Nanobody swaps against a Nitrobacteraceae membrane protein

The nanobody covers a patch of helices and loops on a membrane protein from Nitrobacteraceae. Prolines and leucines make much of this surface nonpolar, while arginines give it positive charge. Every structure and binding effect below comes from evaluating computer-built complexes, not from measurement.

Target sequence: MALFTVQPTELDRRVAQTIARHTNAALENVTETLTWGADEHVLFAAAVAWWLHSRRRDPPQRRYGDHILATTIVSTVLPHVLKKLVNQERPDRETAIGHKNGIPVSGRRLDAFPSGHAVHIGALASAASLLPGGQRRIAWALSGLLVTTRVVLLAHWVSDVAAGLAIGAITERLLRPFTLRPPSRPPRVRRRSPRRKEKITF

Starting nanobody: QVQLQESGGGLVQAGGSLRLSCAASGSISSDDTMGWYRQAPGKEREFVAAIDSEGGADYADSVKGRFTISRDNAKNTVYLQMNSLKPEDTAVYYCAVKRDYSPYPDYWGQGTQVTVSS

Structure prediction before any mutation:
Amino acid sequence: MALFTVQPTELDRRVAQTIARHTNAALENVTETLTWGADEHVLFAAAVAWWLHSRRRDPPQRRYGDHILATTIVSTVLPHVLKKLVNQERPDRETAIGHKNGIPVSGRRLDAFPSGHAVHIGALASAASLLPGGQRRIAWALSGLLVTTRVVLLAHWVSDVAAGLAIGAITERLLRPFTLRPPSRPPRVRRRSPRRKEKITF
Amino acid sequence: QVQLQESGGGLVQAGGSLRLSCAASGSISSDDTMGWYRQAPGKEREFVAAIDSEGGADYADSVKGRFTISRDNAKNTVYLQMNSLKPEDTAVYYCAVKRDYSPYPDYWGQGTQVTVSS
């Protein structure tokens, strides 16, 4: 049972209406192809591949691979839970009437918030902030492209994408201390207090 | 800005020991990891060991059991105790600092030569 109903903002509606007026079949087809890069199964497979590759690397890189996999798992589960708690109608239900270019009807009618693709991408973009500058910039450019496909396809409001990115980034940041720290020495069975035998020496 | 100064390198016989030190100056946060990398002639730089402010430590497989990393947080100084040295350990040893949780160092020292004679 949903706990909340969230209405899109006026900006959300203006963006969606503008997209609906200017889209065509070629743009829709290209965007549908590109949005597969943000598919949760594709991103999970990529995370597993990265994790497997990291097994041959030094411990810090191995932990980064563990972190990517853990982050992807949480990013898969979390949006499904949130979509059950929040009702929001998707933009393609509000803008598709009379549309001549065939924007596809996506998902369920009331599960727009948050964008699950954006949660995944936000988490991975935040994790990418730990990479060297060239890799980081490429990851952020791809992230921007992929989240834009969700808005262009009218699957999510701009605010849903923004919220998804934020939720993903926060999730990744909260996982860092559990996955990226070197192993602490575990507590061992209690040692007896040593008897102090001190001499004052020089 | 962080500046790193290594010391303690030198020539030692195989089976011997050396202790490397690296003092950091500048701002070091409690989330930063300090560590050591090494580069032998004609080879790529490789990870040796790293330690965080709480004593969590990593070691490369080739040095585990022989090298021990430790840290004095009050002095922002990291130490590498190298025991049972082999000629294969001959390299320039670099101190490194990794910001936050990064798997890659952000700051490097100038390096100190360690030479292990057979």
């Amino acid at each position: 049972m949903a706990l909340f109903t969230v209405q899109p903002t006026e900006l959300d509606r203006r963006v969606a209406q503008t997209i609906a007026r200017h889209t065509n079949a070629a743009l829709e087809n290209v965007t549908e192809t590109l949005t597969w890069g943000a598919d949760e199964h594709v991103l999970f497979a990529a995370a597993v591949a990265w994790w497997l590759h990291s097994r041959r690397r030094d411990p810090p890189q191995r932990r980064y691979g563990d972190h990517i996999l853990a982050t992807t798992i949480v990013s898969t589960v979390l949006p499904h839970v949130l979509k059950k708690l929040v009702n929001q109608e998707r933009p393609d239900r509000e803008t598709a009437i009379g549309h001549k270019n065939g924007i596809p009807v996506s998902g369920r009618r009331l599960d727009a918030f948050p964008s699950g693709h954006a949660v995944h991408i936000g988490a991975l973009a935040s994790a990418a902030s730990l990479l060297p500058g060239g890799q980081r910039r490429i990851a952020w450019a791809l992230s921007g492209l992929l989240v834009t496909t969700r808005v262009v396809l009218l699957a999510h409001w701009v605010s849903d994408v923004a919220a998804g990115l934020a939720i993903g980034a926060i999730t990744e940041r909260l996982l860092r201390p559990f996955t990226l720290r070197p192993p602490s020495r575990p507590p061992r069975v209690r040692r007896r207090s040593p008897r102090r035998k001190e001499k004052i020496t020089f | 800005q962080v500046q790193l100064q290594e010391s303690g390198g030198g020539l030692v016989q195989a089976g011997g020991s050396l202790r490397l030190s690296c003092a950091a100056s500048g701002s070091i946060s409690s989330d930063d990891t300090m560590g050591w990398y090494r580069q032998a002639p004609g080879k790529e730089r490789e990870f040796v060991a790293a330690i965080d402010s709480e004593g969590g430590a990593d070691y490369a497989d080739s040095v585990k059991g022989r090298f021990t990393i430790s840290r004095d947080n009050a002095k922002n100084t990291v130490y590498l105790q190298m025991n049972s040295l082999k000629p294969e350990d001959t390299a320039v040893y670099y101190c490194a600092v990794k910001r936050d949780y990064s798997p890659y160092p952000d700051y490097w020292g100038q390096g100190t030569q360690v030479t292990v004679s057979s």

At the start, the binder's framework residue F47 rests on target D58, P59 and P60. CDR2 meets target P59, R63 and the loop from R181 to P183, while CDR3 reaches target residues around Y64, L130 and R176. Swaps always refer to the binder, and each mutant is built from and compared with the current lead, initially the starting design.

1. What do Y101P and S102F do in CDR3? They are predicted to diminish binding sharply. Binder Y101 lies against target R176, P177, L180 and R181, hydrogen-bonding to the last, and binder S102 bonds to the backbone of target L130. Neither new side chain can make such bonds, a plausible cause, but the mutant cannot be placed reliably.

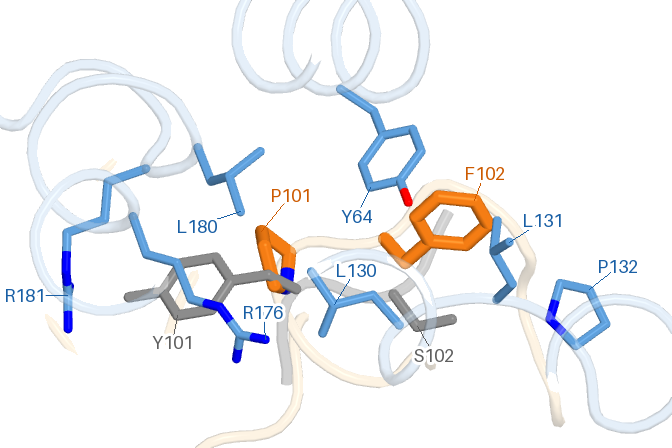
Y101P and S102F near target L130, R176, L180 and R181, with old side chains gray, new ones orange and target residues blue. The close-ups each come from a single predicted structure, whose polar contacts are dashed; only those that persist from model to model count as bonds in the text.

2. How does D58V in CDR2 fare with Y101A in CDR3? The result is a large predicted loss. Binder D58 touches target P59 and P182 and forms a salt bridge with target R63. Valine lacks the charge and alanine lacks the tyrosine ring. Either omission could matter, and no dependable complex emerges.

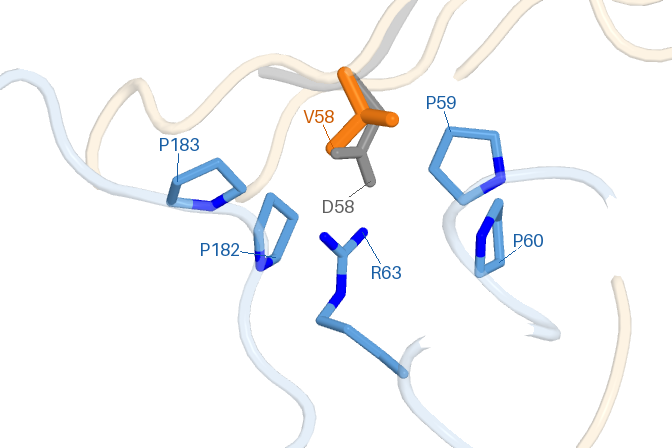
D58V laid onto the earlier pose, beside target P59, R63 and P182.

3. What if CDR2 takes D52V and D58S? The modelled interface deteriorates. Binder V52 keeps target P182 and adds S184, but binder S58 retains only target P59, giving up the salt bridge to R63. The nanobody shifts and finds new backbone hydrogen bonds, which apparently do not make up for the missing charge pair.

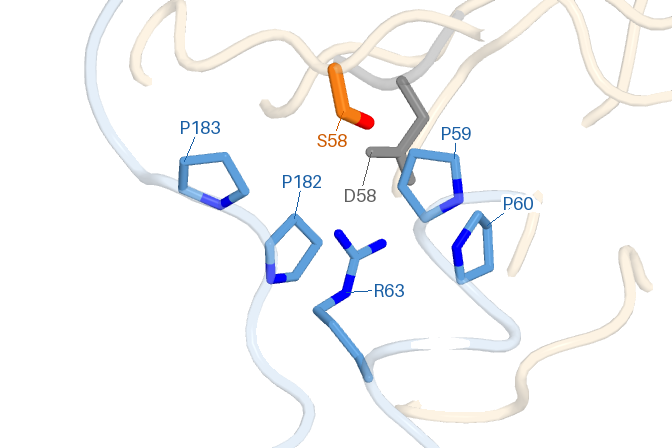
D58S with target P59, R63 and P182.

4. What follows from E54F in CDR2 with D100Q, Y101D and S102T in CDR3? This set is predicted to be severely damaging. Binder E54 pairs with target R181, which phenylalanine cannot do by charge, and aspartate at 101 offers little of tyrosine's broad surface. The mutant's placement is too uncertain to divide the blame.

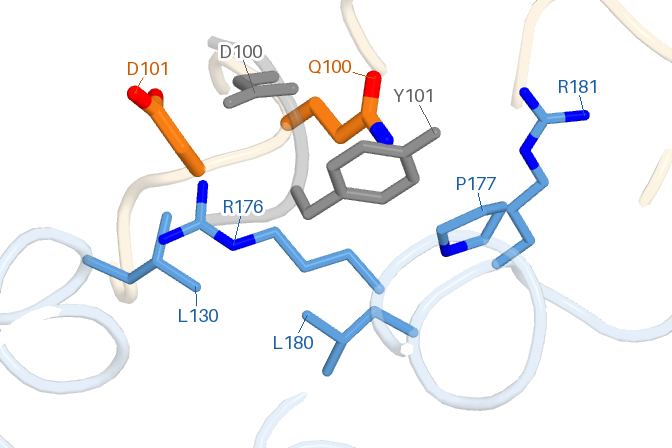
Y101D and D100Q overlaid on the earlier pose, near target R176, P177, L180 and R181.

5. How do G56Y in CDR2 and S102F in CDR3 perform? They bring a predicted loss. Tyrosine covers target R181, P182 and R185, on a loop that glycine only grazes. However, binder F102 forfeits the hydrogen bond to target L130, and as the nanobody moves, its D52 and P103 leave target P182 and P60, respectively. The added bulk may displace useful contacts.

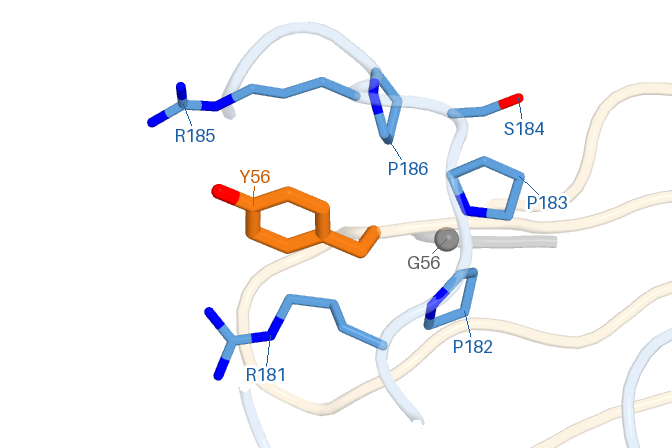
G56Y along the target loop from R181 to P186.

6. What happens with A57S in CDR2 plus Y101I, S102Y and Y104E in CDR3? Predicted binding falls steeply. In the current lead, Y101 and S102 both hydrogen-bond to the target, and Y104 leans on target P132, an unpromising neighbor for a charged glutamate. No credible bound arrangement is found to show which change matters most.

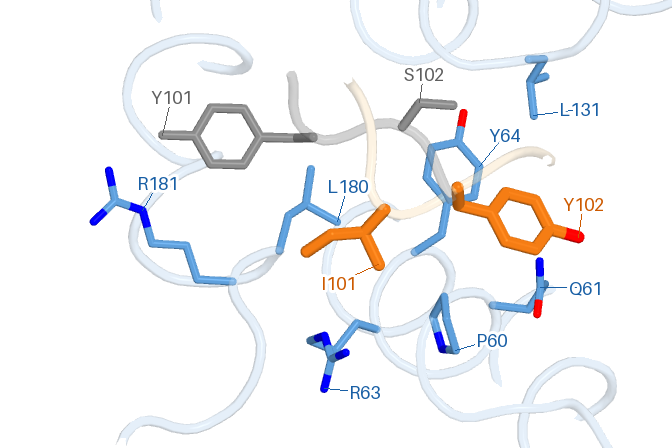
Y101I and S102Y set on the earlier pose, among target Y64, L131, L180 and R181.

7. What comes of D31K, G56N, Y101E and S102D, spread across all three CDRs? They are predicted to diminish binding greatly. Binder positions 31 and 56 have little contact to lose, so suspicion falls on 101 and 102. Acids there may suit target L180 and L130 poorly despite the nearby arginines, though the mutant's contacts cannot be assigned.

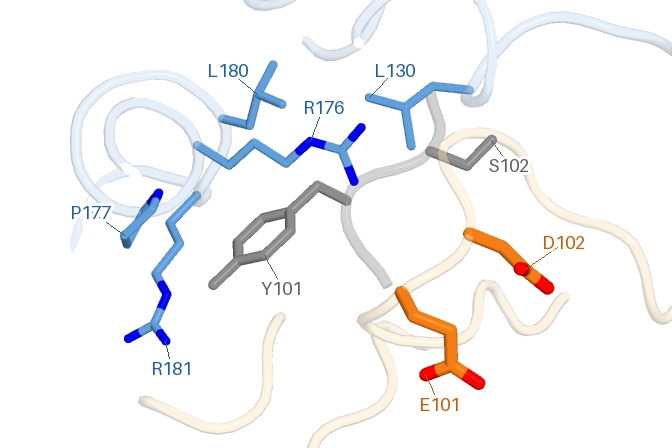
Y101E and S102D superimposed on the earlier pose, with target L130, R176 and L180.

8. How does the complex respond to A57N in CDR2 and P103K in CDR3? It suffers a large predicted loss. Binder A57 bonds to target P183 through its backbone, which asparagine could also do. Binder P103 nestles against target P60, Y64 and L130, a mostly nonpolar site that probably disfavors lysine. There is no trustworthy mutant structure to confirm this.

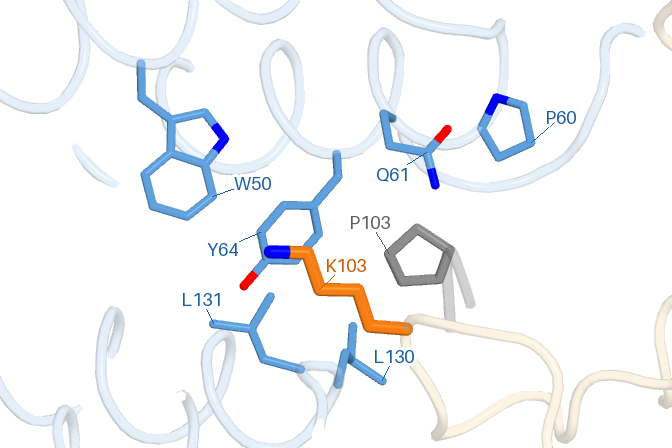
P103K placed on the earlier pose, near target P60, Q61, Y64 and L130.

9. What about Y101W and P103F in CDR3? The pair is predicted to be highly damaging. Both swaps enlarge residues already in contact, 101 with target R176 and L180, and 103 with target Y64 and L130. Crowding is a reasonable guess, but the mutant settles into no convincing position.

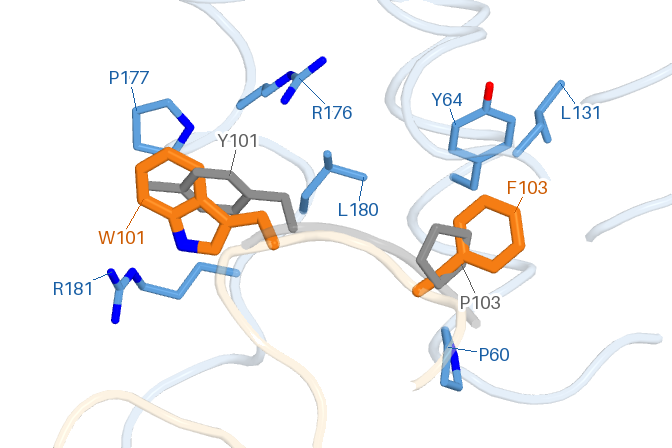
Y101W and P103F with target P60, Y64, R176 and L180.

10. What is the effect of S53G, E54D and G56N in CDR2 with D106A in CDR3? They are predicted to boost binding, and this mutant becomes the current lead. Binder N56 presses against target P182 and P183 and hydrogen-bonds to the backbone of R185. That may outweigh the shorter D54's lost salt bridge to target R181. Binder positions 53 and 106 make no lasting contact, though indirect effects remain possible.

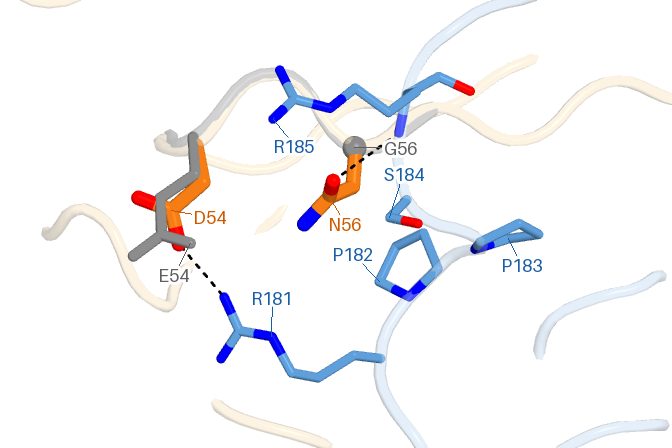
G56N and E54D beside target R181 to R185, with the old binder laid onto the new pose.

11. How do D100E and S102T in CDR3 compare with the current lead? The modelled interface deteriorates badly. Binder position 100 stays clear of the target, while T102 touches target L130 without serine's hydrogen bond to its backbone. The nanobody shifts, and its P103 leaves target P60. Even one extra methyl group may spoil the geometry at 102.

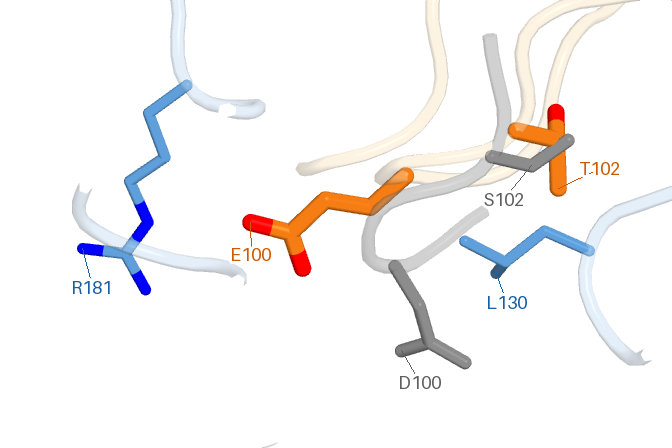
S102T and D100E with target L130 and R181.

12. What do D54Q, G55L and N56H in CDR2 do alongside P103V in CDR3? They are predicted to be tolerated, with no clear change, so the current lead stays. Binder H56 spreads along target P182 to R185 but loses asparagine's hydrogen bond. Binder V103 keeps target Y64 and bonds backbone to backbone with target L130, as binder S102 loses its own bond there. Gains and losses seem to cancel.

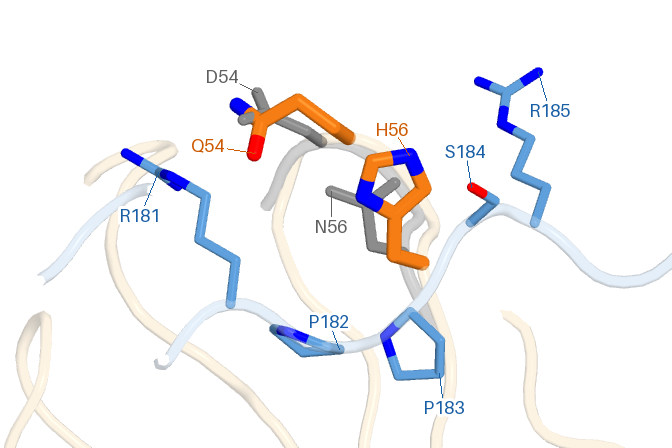
N56H and D54Q along target R181 to R185.

13. What results from D31T in CDR1 and K98A in CDR3? A predicted gain makes this the current lead. Binder K98 only brushes target P60, and neither new residue holds a contact, so direct interactions do not explain it. Removing a positive charge near target R63, which K98 approaches in mutant 12, may help. Elsewhere, binder D52 regains target P182, and binder N56 and Y101 settle against target R181.

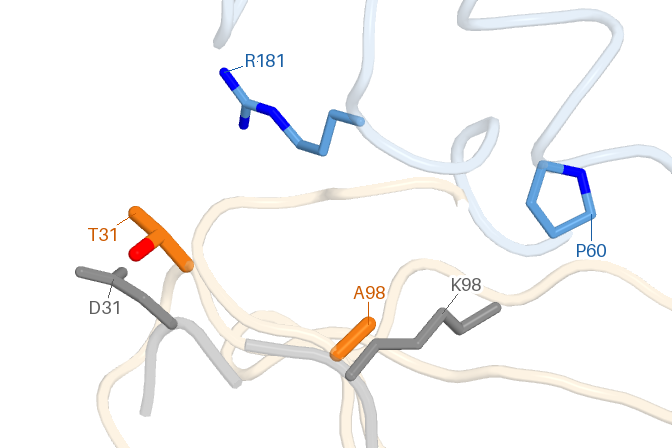
K98A and D31T with target P60 and R181.

14. How do T33I in CDR1, D52E and A57I in CDR2, and Y104W in CDR3 fare? Predicted binding is essentially unchanged, and the swaps are not kept. Binder I33 meets target P182, E52 forms a salt bridge with target R181, and I57 reaches target P186 while keeping its backbone bond. Binder W104 adds target Y64 and L130 to L131 and P132. These extra contacts do not explain the flat result.

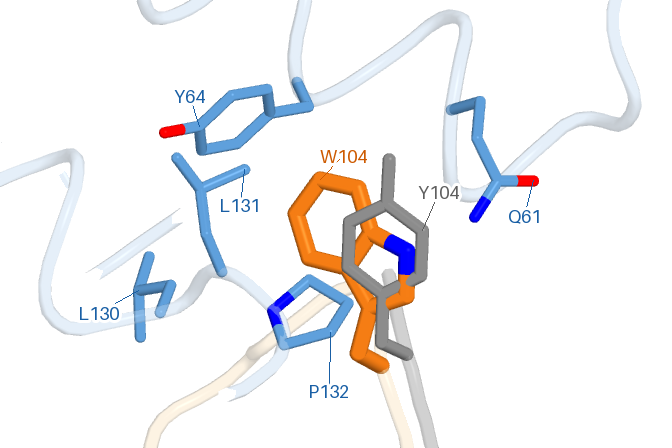
Y104W among target Y64, L130, L131 and P132.

15. What if N56Y in CDR2 accompanies Y101I in CDR3? The combination is predicted to be damaging. Binder Y56 trades target P183 for R185. Binder I101 keeps target L180 and meets R176 but lets go of R181 and P182. Isoleucine may be a poor substitute for the flat ring, although tyrosine at 56 also appears in the predicted loss of mutant 5.

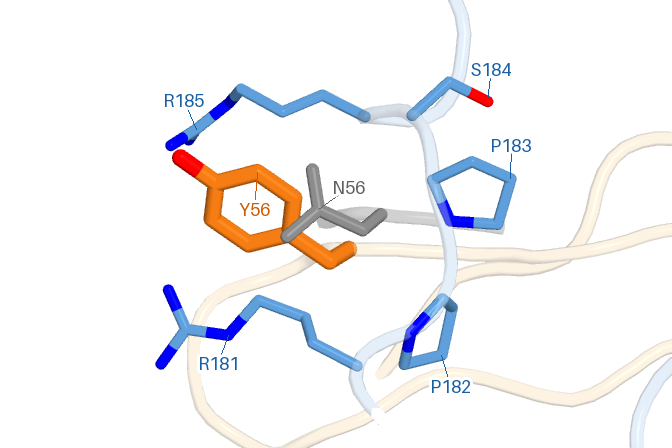
N56Y against target R181 to R185.

16. What do D100Q and Y104V bring to CDR3? They are predicted to be advantageous and join the current lead. Binder Q100 only skims target L130, and the smaller V104 keeps target P132 while releasing L131. As the nanobody repositions, its Y101 leaves target R181 and gains L130, R176 and P177. That reseating may be the benefit, but neither swap is tested alone.

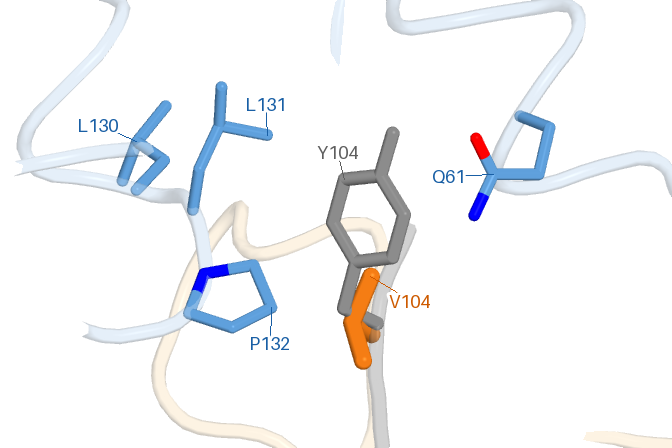
Y104V beside target L130, L131 and P132.

17. How do Y101T and V104I in CDR3 turn out? They give a large predicted loss. Binder I104 touches target P132 just as valine does, whereas T101 retains target R176 and L180 but loses L130 and P177. The binder also moves, pulling its P103 off target Q61 and L131. The missing ring is the likelier cause.

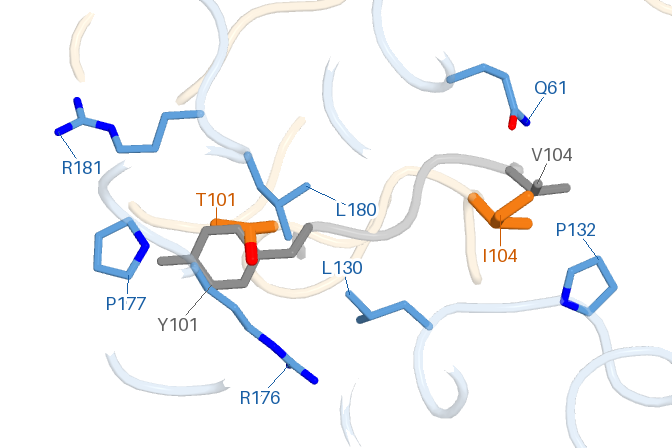
Y101T and V104I with target L130, P132, R176, P177 and L180.

18. What happens with D58G and Y59S in CDR2? They are predicted to diminish binding severely. Binder G58 loses the salt bridge to target R63 and the contacts with target P59 and P183, and the nanobody shifts. Binder position 59 hardly reaches the target either way, which points to the lost aspartate, perhaps compounded by glycine's flexibility.

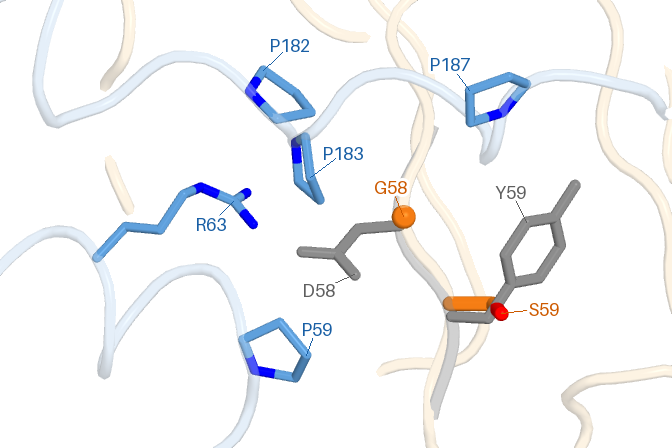
D58G and Y59S near target P59, R63, P182 and P183.

The best design overall is mutant 16, which carries D31T, S53G, E54D, G56N, K98A, D100Q, Y104V and D106A. It shows a large predicted gain over the start, and its interface is modelled with confidence. In that model, binder framework residues L11 and L18 also touch target F202 and K199, respectively.

Final nanobody: QVQLQESGGGLVQAGGSLRLSCAASGSISSTDTMGWYRQAPGKEREFVAAIDGDGNADYADSVKGRFTISRDNAKNTVYLQMNSLKPEDTAVYYCAVARQYSPVPAYWGQGTQVTVSS

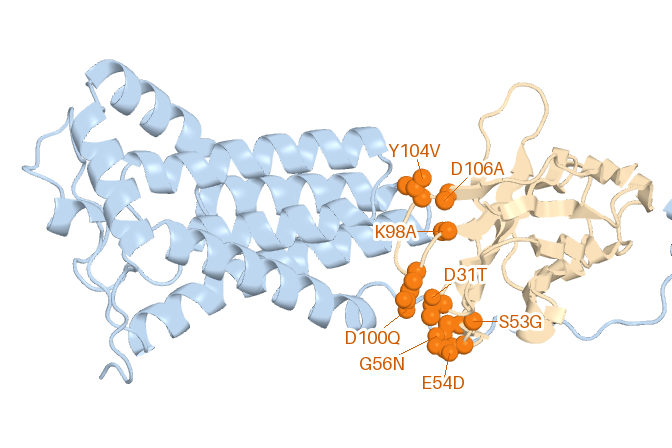
The whole final complex, with the target pale blue, the binder pale orange and side chains that differ from the start as orange spheres.

Against this target, the predictions favor a binder built around Y101, S102 and D58. The tyrosine spans target L130, R176, P177 and L180, the small serine hydrogen-bonds to the backbone of target L130, and the aspartate pairs with target R63. Every mutant that replaces one of them shows a predicted loss, though always in company with other swaps. Binder F47, never varied, supplies an aromatic surface for target P59 and P60.

Around this core, the predictions favor a compact nonpolar residue at binder 103, proline or possibly valine, against target Y64 and L130. Asparagine at binder 56 suits target P182 and P183, and histidine appears tolerable. Valine at binder 104 suffices for target P132, and uncharged residues at 98 and 100 accompany predicted gains. The models argue against removing the acid at binder 58, exchanging the tyrosine at 101, enlarging 102, or placing lysine or phenylalanine at 103 or tyrosine at 56. Added bulk and extra contacts do not by themselves ensure better predicted binding.